The target was the protein component of ribonuclease P from Eubacteriales.

Target sequence: MNKAYRLRKNREFQYVYRRGKSSATAHMVLIVAKRRDKGIKIGFSISKKIGCAVVRNRIKRQMREAVRVEIPRIKPGHTLIFVARAPITKMNFGGLQKDMVYLMKRTKVWMEEP

Starting minibinder: SLEDEGENAVRVTEIMLEDGEHEPDNDDDDGMSSYELLVNVHTDLIKRLKEKLKTASGKEKERIIRIIAKLEVLLKILQEKVANQ

Here is the predicted structure of the unmutated complex.
């Protein structure tokens, strides 16, 4: 995932947690907040119950790759936080992508056409 | 609405507390854990909801009171988690 899309600051996470709307599956939570500009920012928060640092870093990499291919379909002017829940370790890559798309549709930030 | 924001924060916090501590994946290492981020979120929402409560009536007032109660319970739990880090 391009670093320009990365949500980087704790203040930005707090803003989304405070102002955002959320939807969840058993495997993850998506929280979405509107931005003042037309940009897209994507952040991740990883449960420590997922495993050790090696396992958590692998899950982060998979989530970044899964969302990267969907970025063209994300409605501009939104910040997204994906919160990984412990059961996510049981998903394959395709299932992870399907959950992300499902949650983006439920929070109304999915575009059928880029 | 501020009420919707409060209810969303409650839902996110309950999930994150159930799943254990979460670490934000950021490049900003200022030492804040996910619990500390949520303490700040709950504190801000409680303050803003209490201010709105001063002019609320009827069902709106009842809803705000319930949300504040939930946020305050979760805030105490979050503060205990931060203290035990």
């Amino acid at each position: 995932m391009n670093k320009a899309y990365r949500l980087r600051k704790n203040r930005e996470f707090q803003y989304v947690y405070r102002r955002g709307k959320s939807s969840a599956t058993a495997h993850m939570v998506l929280i979405v907040a509107k931005r003042r500009d037309k940009g897209i920012k994507i952040g991740f928060s990883i449960s420590k119950k997922i495993g050790c640092a090696v396992v958590r870093n692998r899950i982060k990499r998979q989530m970044r790759e899964a969302v990267r291919v969907e970025i063209p379909r994300i409605k501009p002017g939104h910040t997204l936080i994906f919160v990984a829940r412990a059961p996510i370790t049981k998903m394959n890559f395709g299932g992870l992508q399907k959950d992300m798309v499902y949650l983006m549709k439920r929070t109304k930030v999915w575009m059928e056409e880029p | 609405s501020l009420e919707d924001e409060g209810e969303n924060a409650v839902r996110v916090t309950e999930i994150m507390l159930e799943d254990g501590e979460h670490e934000p994946d950021n490049d900003d290492d200022d030492g804040m854990s996910s619990y500390e981020l949520l303490v700040n979120v709950h504190t801000d929402l409680i303050k803003r909801l209490k201010e709105k409560l001063k002019t609320a009536s009827g069902k709106e007032k009842e809803r705000i009171i319930r949300i504040i109660a939930k946020l305050e319970v979760l805030l105490k739990i979050l503060q205990e988690k931060v203290a035990n880090q």

Every structure and every effect on binding described here was computed, not measured.

The first variant, with phenylalanine in place of Asp28, was a poorer predicted binder than the starting design, which remained the baseline. The aspartate, in a binder loop, had rested against the target's Lys9, whereas the ring found no steady partner. The binder's Glu23 also lost its salt bridge to target Lys48. A small acid probably suited the neighbouring lysine better than a bulky hydrophobic group did.

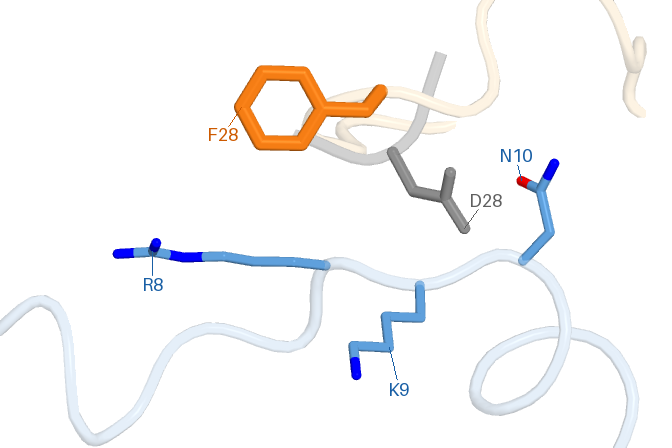
Phenylalanine (orange) in place of Asp28 (gray), with target Arg8, Lys9 and Asn10 in blue. In every panel, a dashed line is a polar contact in that particular model; the discussion ignores those that don't recur across predictions.

Isoleucine in place of Glu5, together with arginine in place of Met16, was predicted to diminish binding sharply. In the binder's first helix, Glu5 had formed a salt bridge with target Arg19, and Met16 had grazed target Tyr17, Ser45 and Val83. The variant could not be placed on the target with confidence, so there were no new contacts to explain the loss or assign it to either change.

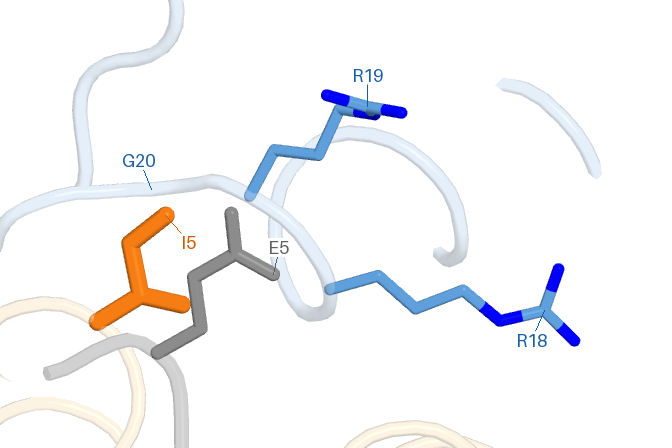
Isoleucine in place of Glu5, shown with target Arg18, Arg19 and Gly20.

Asparagine in place of Pro24, in the binder's short strand, was predicted to boost binding and was carried forward. Like the proline, it lay against target Phe13, but it added hydrogen bonds to target Tyr17 and Ser45, which a proline side chain cannot make. The binder's Asn40 also gained a hydrogen bond to target Gln14. These additions apparently outweighed the loss of the links from binder His22 to the target's Ala84 backbone and from binder Glu23 to target Lys48.

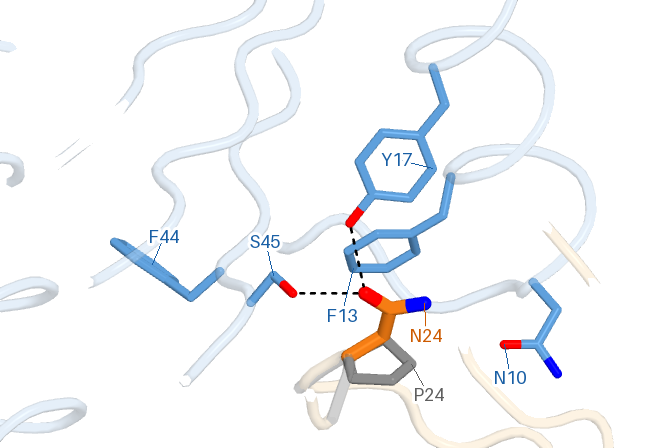
Asparagine in place of Pro24, among target Asn10, Phe13, Tyr17, Phe44 and Ser45.

A variant with glutamine in place of Arg11 and tyrosine in place of Asp27 was far inferior to the new baseline by the score. On the first helix, the glutamine preserved the hydrogen bond to target Ser22. In the loop, the tyrosine kept the backbone pairing with target Arg8 but gave up the salt bridge to it. The binder's second helix also lost contacts with target Gln14 and Tyr17. The missing salt bridge was a plausible cause, though neither change was tested alone.

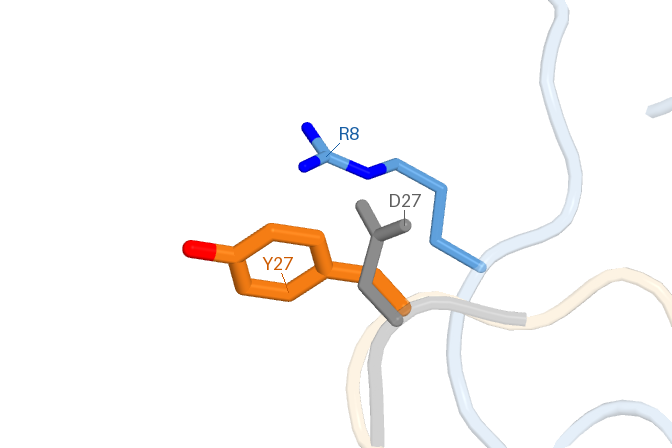
Tyrosine in place of Asp27, beside target Arg8.

Leucine in place of Asn8, combined with aspartate in place of Glu21, was predicted to be very damaging. The asparagine had reached from the first helix to touch target Lys21 and hydrogen-bond to the backbone of target Gly20. Leucine, whose side chain cannot form that bond, only brushed target Ser22. In the loop, the shorter acid retained both the backbone bond and the salt bridge to target Lys48. The contacts therefore cast more suspicion on the leucine, without settling the matter.

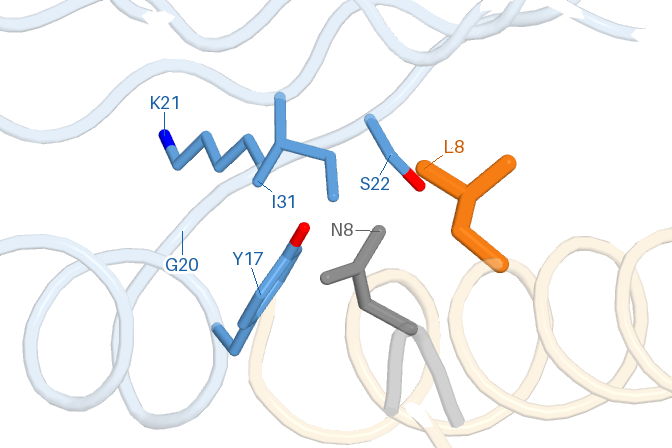
Leucine in place of Asn8, with target Tyr17, Gly20, Lys21, Ser22 and Ile31.

With isoleucine in place of Asp25, just past the strand, the design was a poorer predicted binder. The backbone still paired with target Phe44, and the new side chain even reached target Ile46, but the salt bridges to target Lys60 and Arg64 were gone. The added hydrophobic contact seemed insufficient to repay the loss of charge pairing.

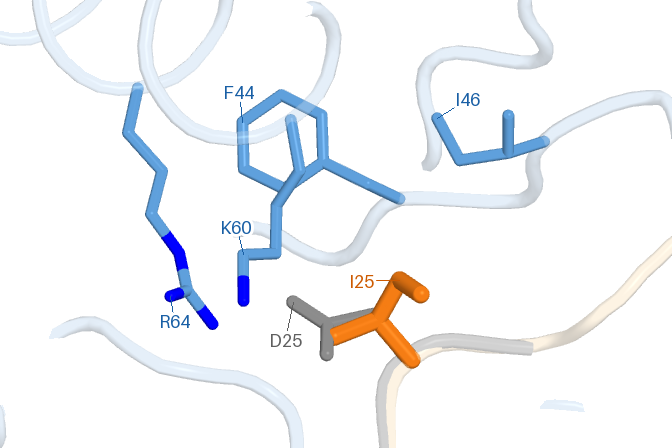
Isoleucine in place of Asp25, near target Phe44, Ile46, Lys60 and Arg64.

Tyrosine in place of His22 was predicted to be advantageous, and it joined Asn24 in the baseline. This strand residue had lain against target Ile46 and Ser47, and the larger ring covered target Ser45 and Val83 as well. The binder's Leu37 and Val41 gained contacts on the target helix bearing Gln14 and Tyr17, while its Glu18, Asp19 and Leu38 lost some of theirs. Broader packing by the ring was a likely reason for the gain.

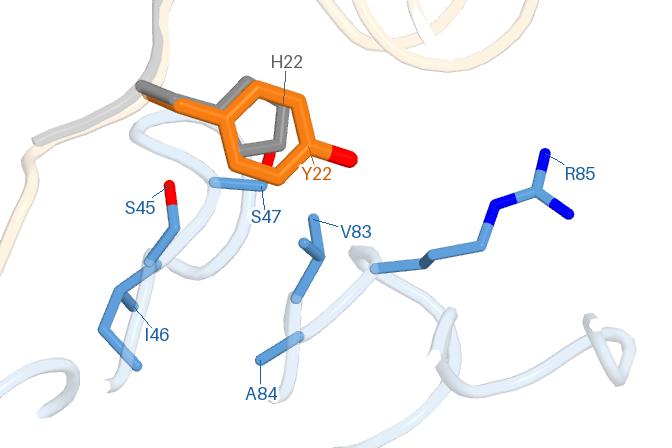
Tyrosine in place of His22, with target Ser45, Ile46, Ser47, Val83, Ala84 and Arg85.

Lysine in place of Arg11 was predicted to be tolerated, with no real gain, and was not kept. In this baseline the arginine only skimmed target Ser22, while the lysine hydrogen-bonded to both its side chain and its backbone. The new bonds may have been worth little more than the bonds to water they replaced.

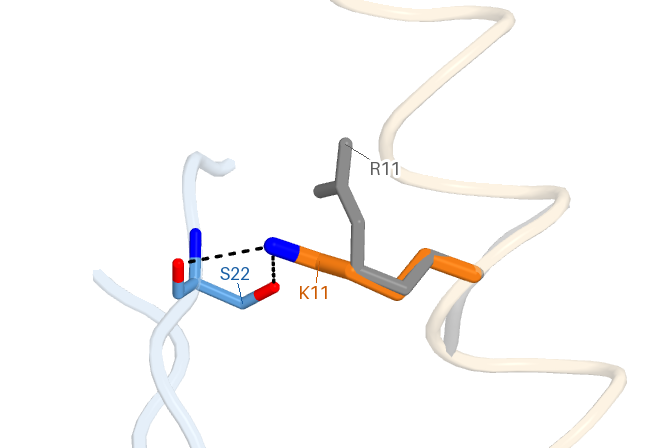
Lysine in place of Arg11, next to target Ser22.

On the second helix, methionine in place of Leu37 left predicted binding about the same, so the leucine stayed. Both side chains lay across target Gln14 and Tyr17, suggesting that either medium-sized hydrophobic residue could fill the spot. Elsewhere some hydrogen bonds disappeared, and binder Glu18 regained a salt bridge to target Arg85.

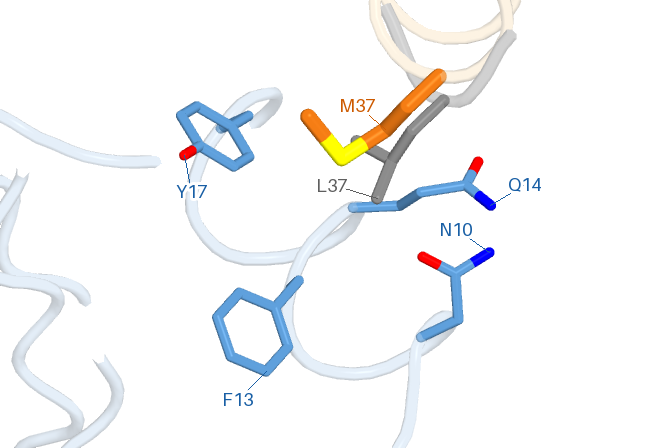
Methionine in place of Leu37, with target Asn10, Phe13, Gln14 and Tyr17.

Glutamine in place of Glu5 was level with the baseline by the score and was not adopted. The amide still leaned on target Arg19 but made no salt bridge, while the bridge from binder Glu18 to target Arg85 returned. The charge at position 5 thus looked dispensable, and its removal alone was unlikely to explain the earlier result with isoleucine here and arginine at position 16.

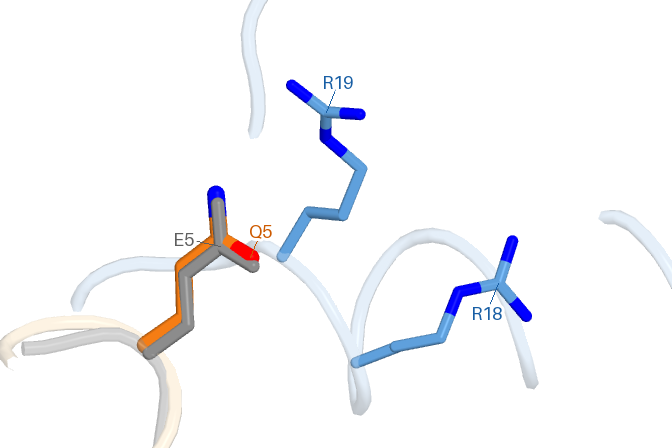
Glutamine in place of Glu5, beside target Arg18 and Arg19.

Arginine in place of Glu23, along with tryptophan in place of Val41, gave a much poorer predicted binder. The strand kept its backbone bond to target Ile46, but the glutamate's salt bridges to target Arg56 and Lys60 vanished, and a positive side chain now occupied that basic neighbourhood. On the second helix, tryptophan touched target Tyr17 and Arg18 as valine had, but missed target Gln14. Either change could have contributed.

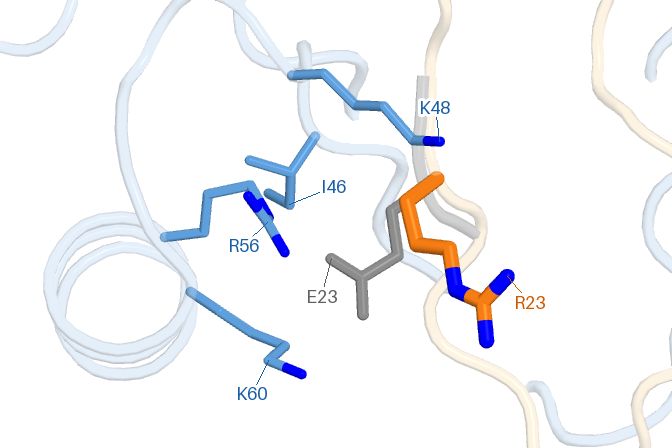
Arginine in place of Glu23, with target Ile46, Lys48, Arg56 and Lys60.

On its own, tyrosine in place of Glu23 was predicted to diminish binding greatly. Again the backbone bond to target Ile46 survived and the salt bridges to target Arg56 and Lys60 did not, and the second helix lost some packing too. Both variants at this position fitted the idea that the acid mattered, and that strand pairing could not stand in for it.

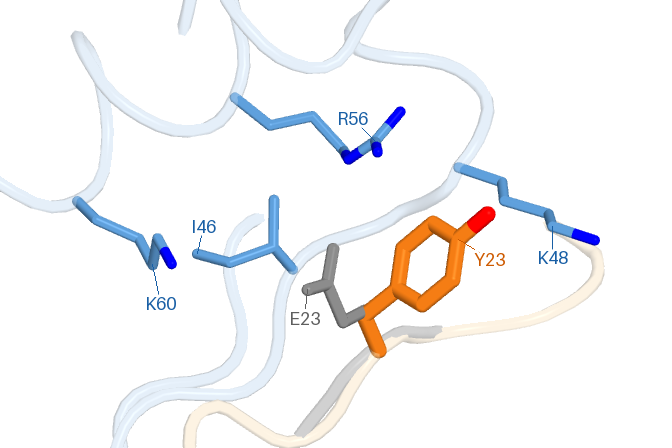
Tyrosine in place of Glu23, with target Ile46, Lys48, Arg56 and Lys60.

Phenylalanine in place of Val12, on the first helix, was predicted to be severely damaging. The valine had nestled against target Tyr17 and Ile31, and the ring kept both while adding target Val29. However, binder Asn8 lost its bond to the target's Gly20 backbone, and binder Met16 and Tyr22 lost their packing against target Tyr17 and Ser45, respectively. The ring was probably too large for the space and disturbed the fit around it.

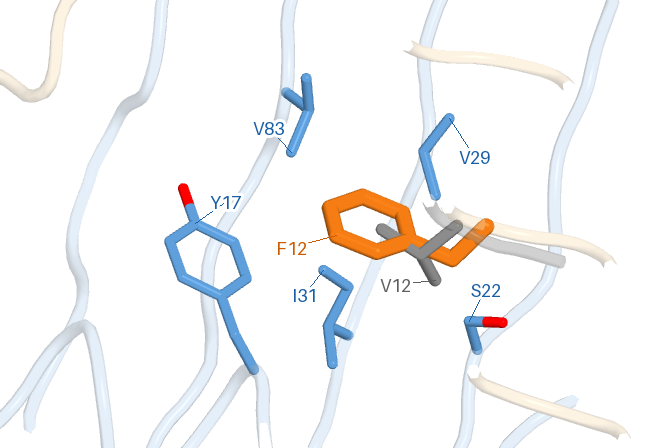
Phenylalanine in place of Val12, among target Tyr17, Ser22, Val29, Ile31 and Val83.

Threonine in place of Met32 was predicted to be neutral, and the baseline stood. The loop methionine had rested on target Asn10, which the shorter threonine scarcely reached. That contact appeared to contribute little.

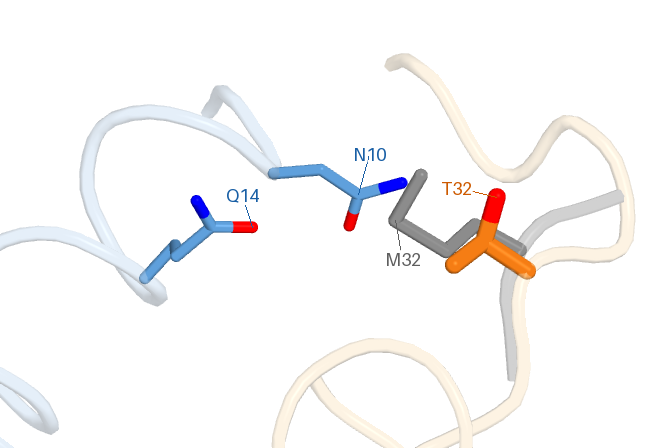
Threonine in place of Met32, near target Asn10 and Gln14.

The variant carrying arginine in place of Ala9 was markedly inferior by the score. The alanine had made only glancing contact with target Tyr17, and the arginine hydrogen-bonded to that residue's backbone. Further along the first helix, binder Glu18 and Asp19 gained contacts, but nearby, binder Glu5 let go of target Arg19 and binder Asn8 lost its bond to target Gly20. As at position 12, added bulk may have unseated this part of the helix, and a positive charge near the target's arginines may also have hurt.

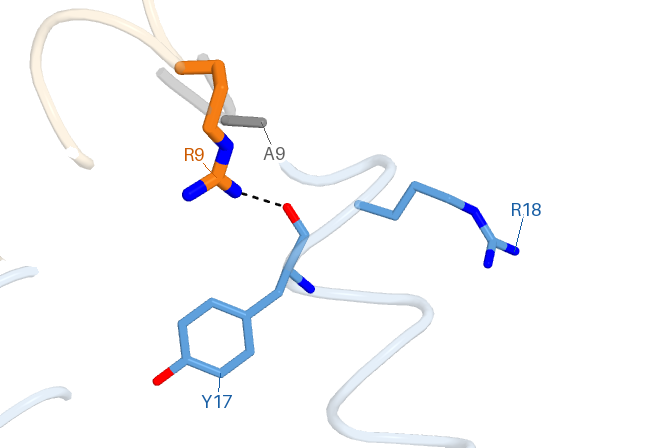
Arginine in place of Ala9, beside target Tyr17 and Arg18.

Lysine in place of Glu18, paired with glutamine in place of Glu36, produced a better predicted binder, and both changes entered the baseline. Near the end of the first helix, Glu18 had been at the fringe of target Lys49 and Arg85, and the lysine merely grazed Lys49. Position 36, on the second helix, had no lasting target contact before or after. The backbone of binder Asp19 gained a hydrogen bond to target Lys49, but the contacts did not clearly explain the improvement, and neither change could be credited alone.

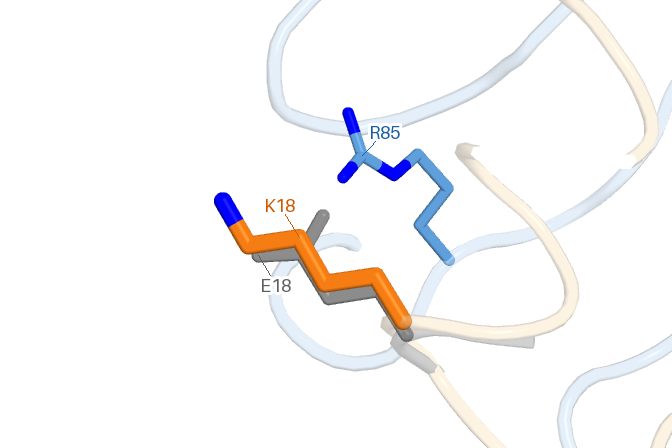
Lysine in place of Glu18, shown with target Arg85.

Glutamine in place of Asp30 was predicted to diminish binding. The loop aspartate had hydrogen-bonded to target Asn10, whereas the longer, neutral glutamine hardly met it. Binder Val41 also slipped off target Gln14. The short acid presumably had the reach and charge that this site favored.

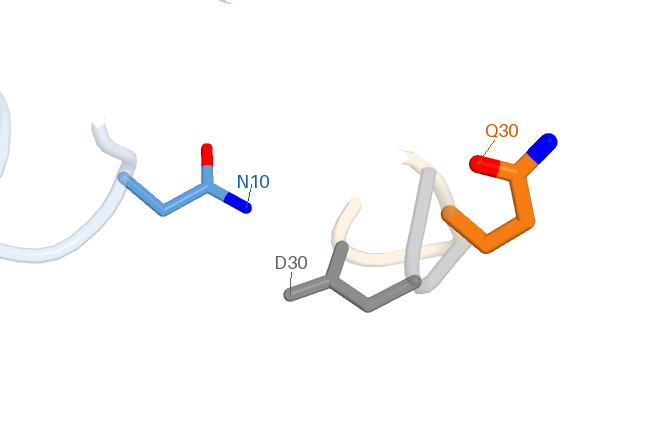
Glutamine in place of Asp30, next to target Asn10.

Isoleucine in place of Met16, with asparagine in place of the binder's Gly20, was predicted to be highly damaging and was discarded. The methionine had extended from the first helix to target Tyr17, but the shorter, branched isoleucine held no stable contact. Loop position 20 only skirted target Lys49 either way, although the neighbouring binder Asp19 lost its bond to that lysine, and binder Lys18 came near the like charge of target Arg85. Lost packing, lost glycine flexibility or both could have been responsible.

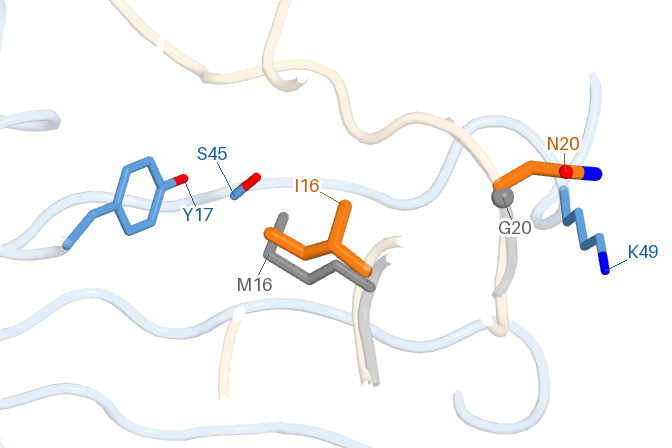
Isoleucine in place of Met16 and asparagine in place of Gly20, with target Tyr17, Ser45 and Lys49.

The best design overall carried lysine in place of Glu18, tyrosine in place of His22, asparagine in place of Pro24 and glutamine in place of Glu36. It was a far better predicted binder than the starting design, and its interface was modelled with confidence.

Final sequence: SLEDEGENAVRVTEIMLKDGEYENDNDDDDGMSSYQLLVNVHTDLIKRLKEKLKTASGKEKERIIRIIAKLEVLLKILQEKVANQ

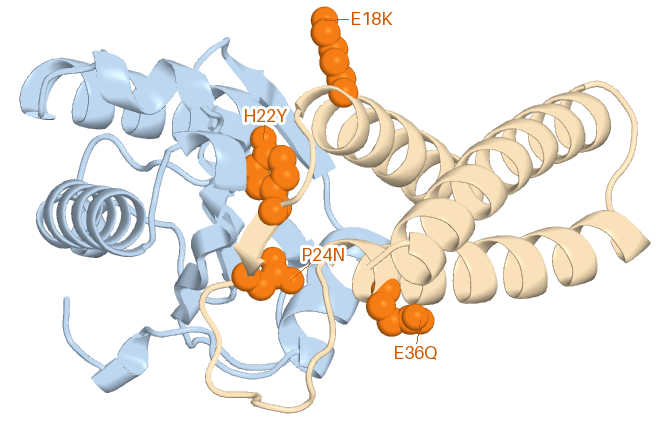
The final complex, with the target in pale blue, the binder in pale orange and the side chains that differ from the start as orange spheres.

The predictions favored a binder whose strand and flanking loops paired with the target's backbone and offered acids to its basic side chains. The clearest cases were binder Glu23, facing target Arg56, and binder Asp25, facing target Lys60 and Arg64. The binder's Asp28 and Asp30 were also preferred to their replacements, while its Glu21 and Asp27 made salt bridges that were never tested alone. Within the strand, the predictions favored a broad aromatic ring at position 22 and a small hydrogen-bonding amide at position 24.

On the binder's helices, the favored pattern was a polar Asn8 reaching the target backbone, small residues at positions 9 and 12, and moderate hydrophobic side chains at 16, 37 and 41 around target Tyr17, although positions 8, 16 and 41 were changed only in pairs. Binder positions 5, 11, 32 and 37 accepted modest changes. The things to avoid, by these predictions, were removing the acids that engaged the target from the strand and the loop after it, and crowding the contact face of the first helix, even when the larger side chain made new contacts of its own.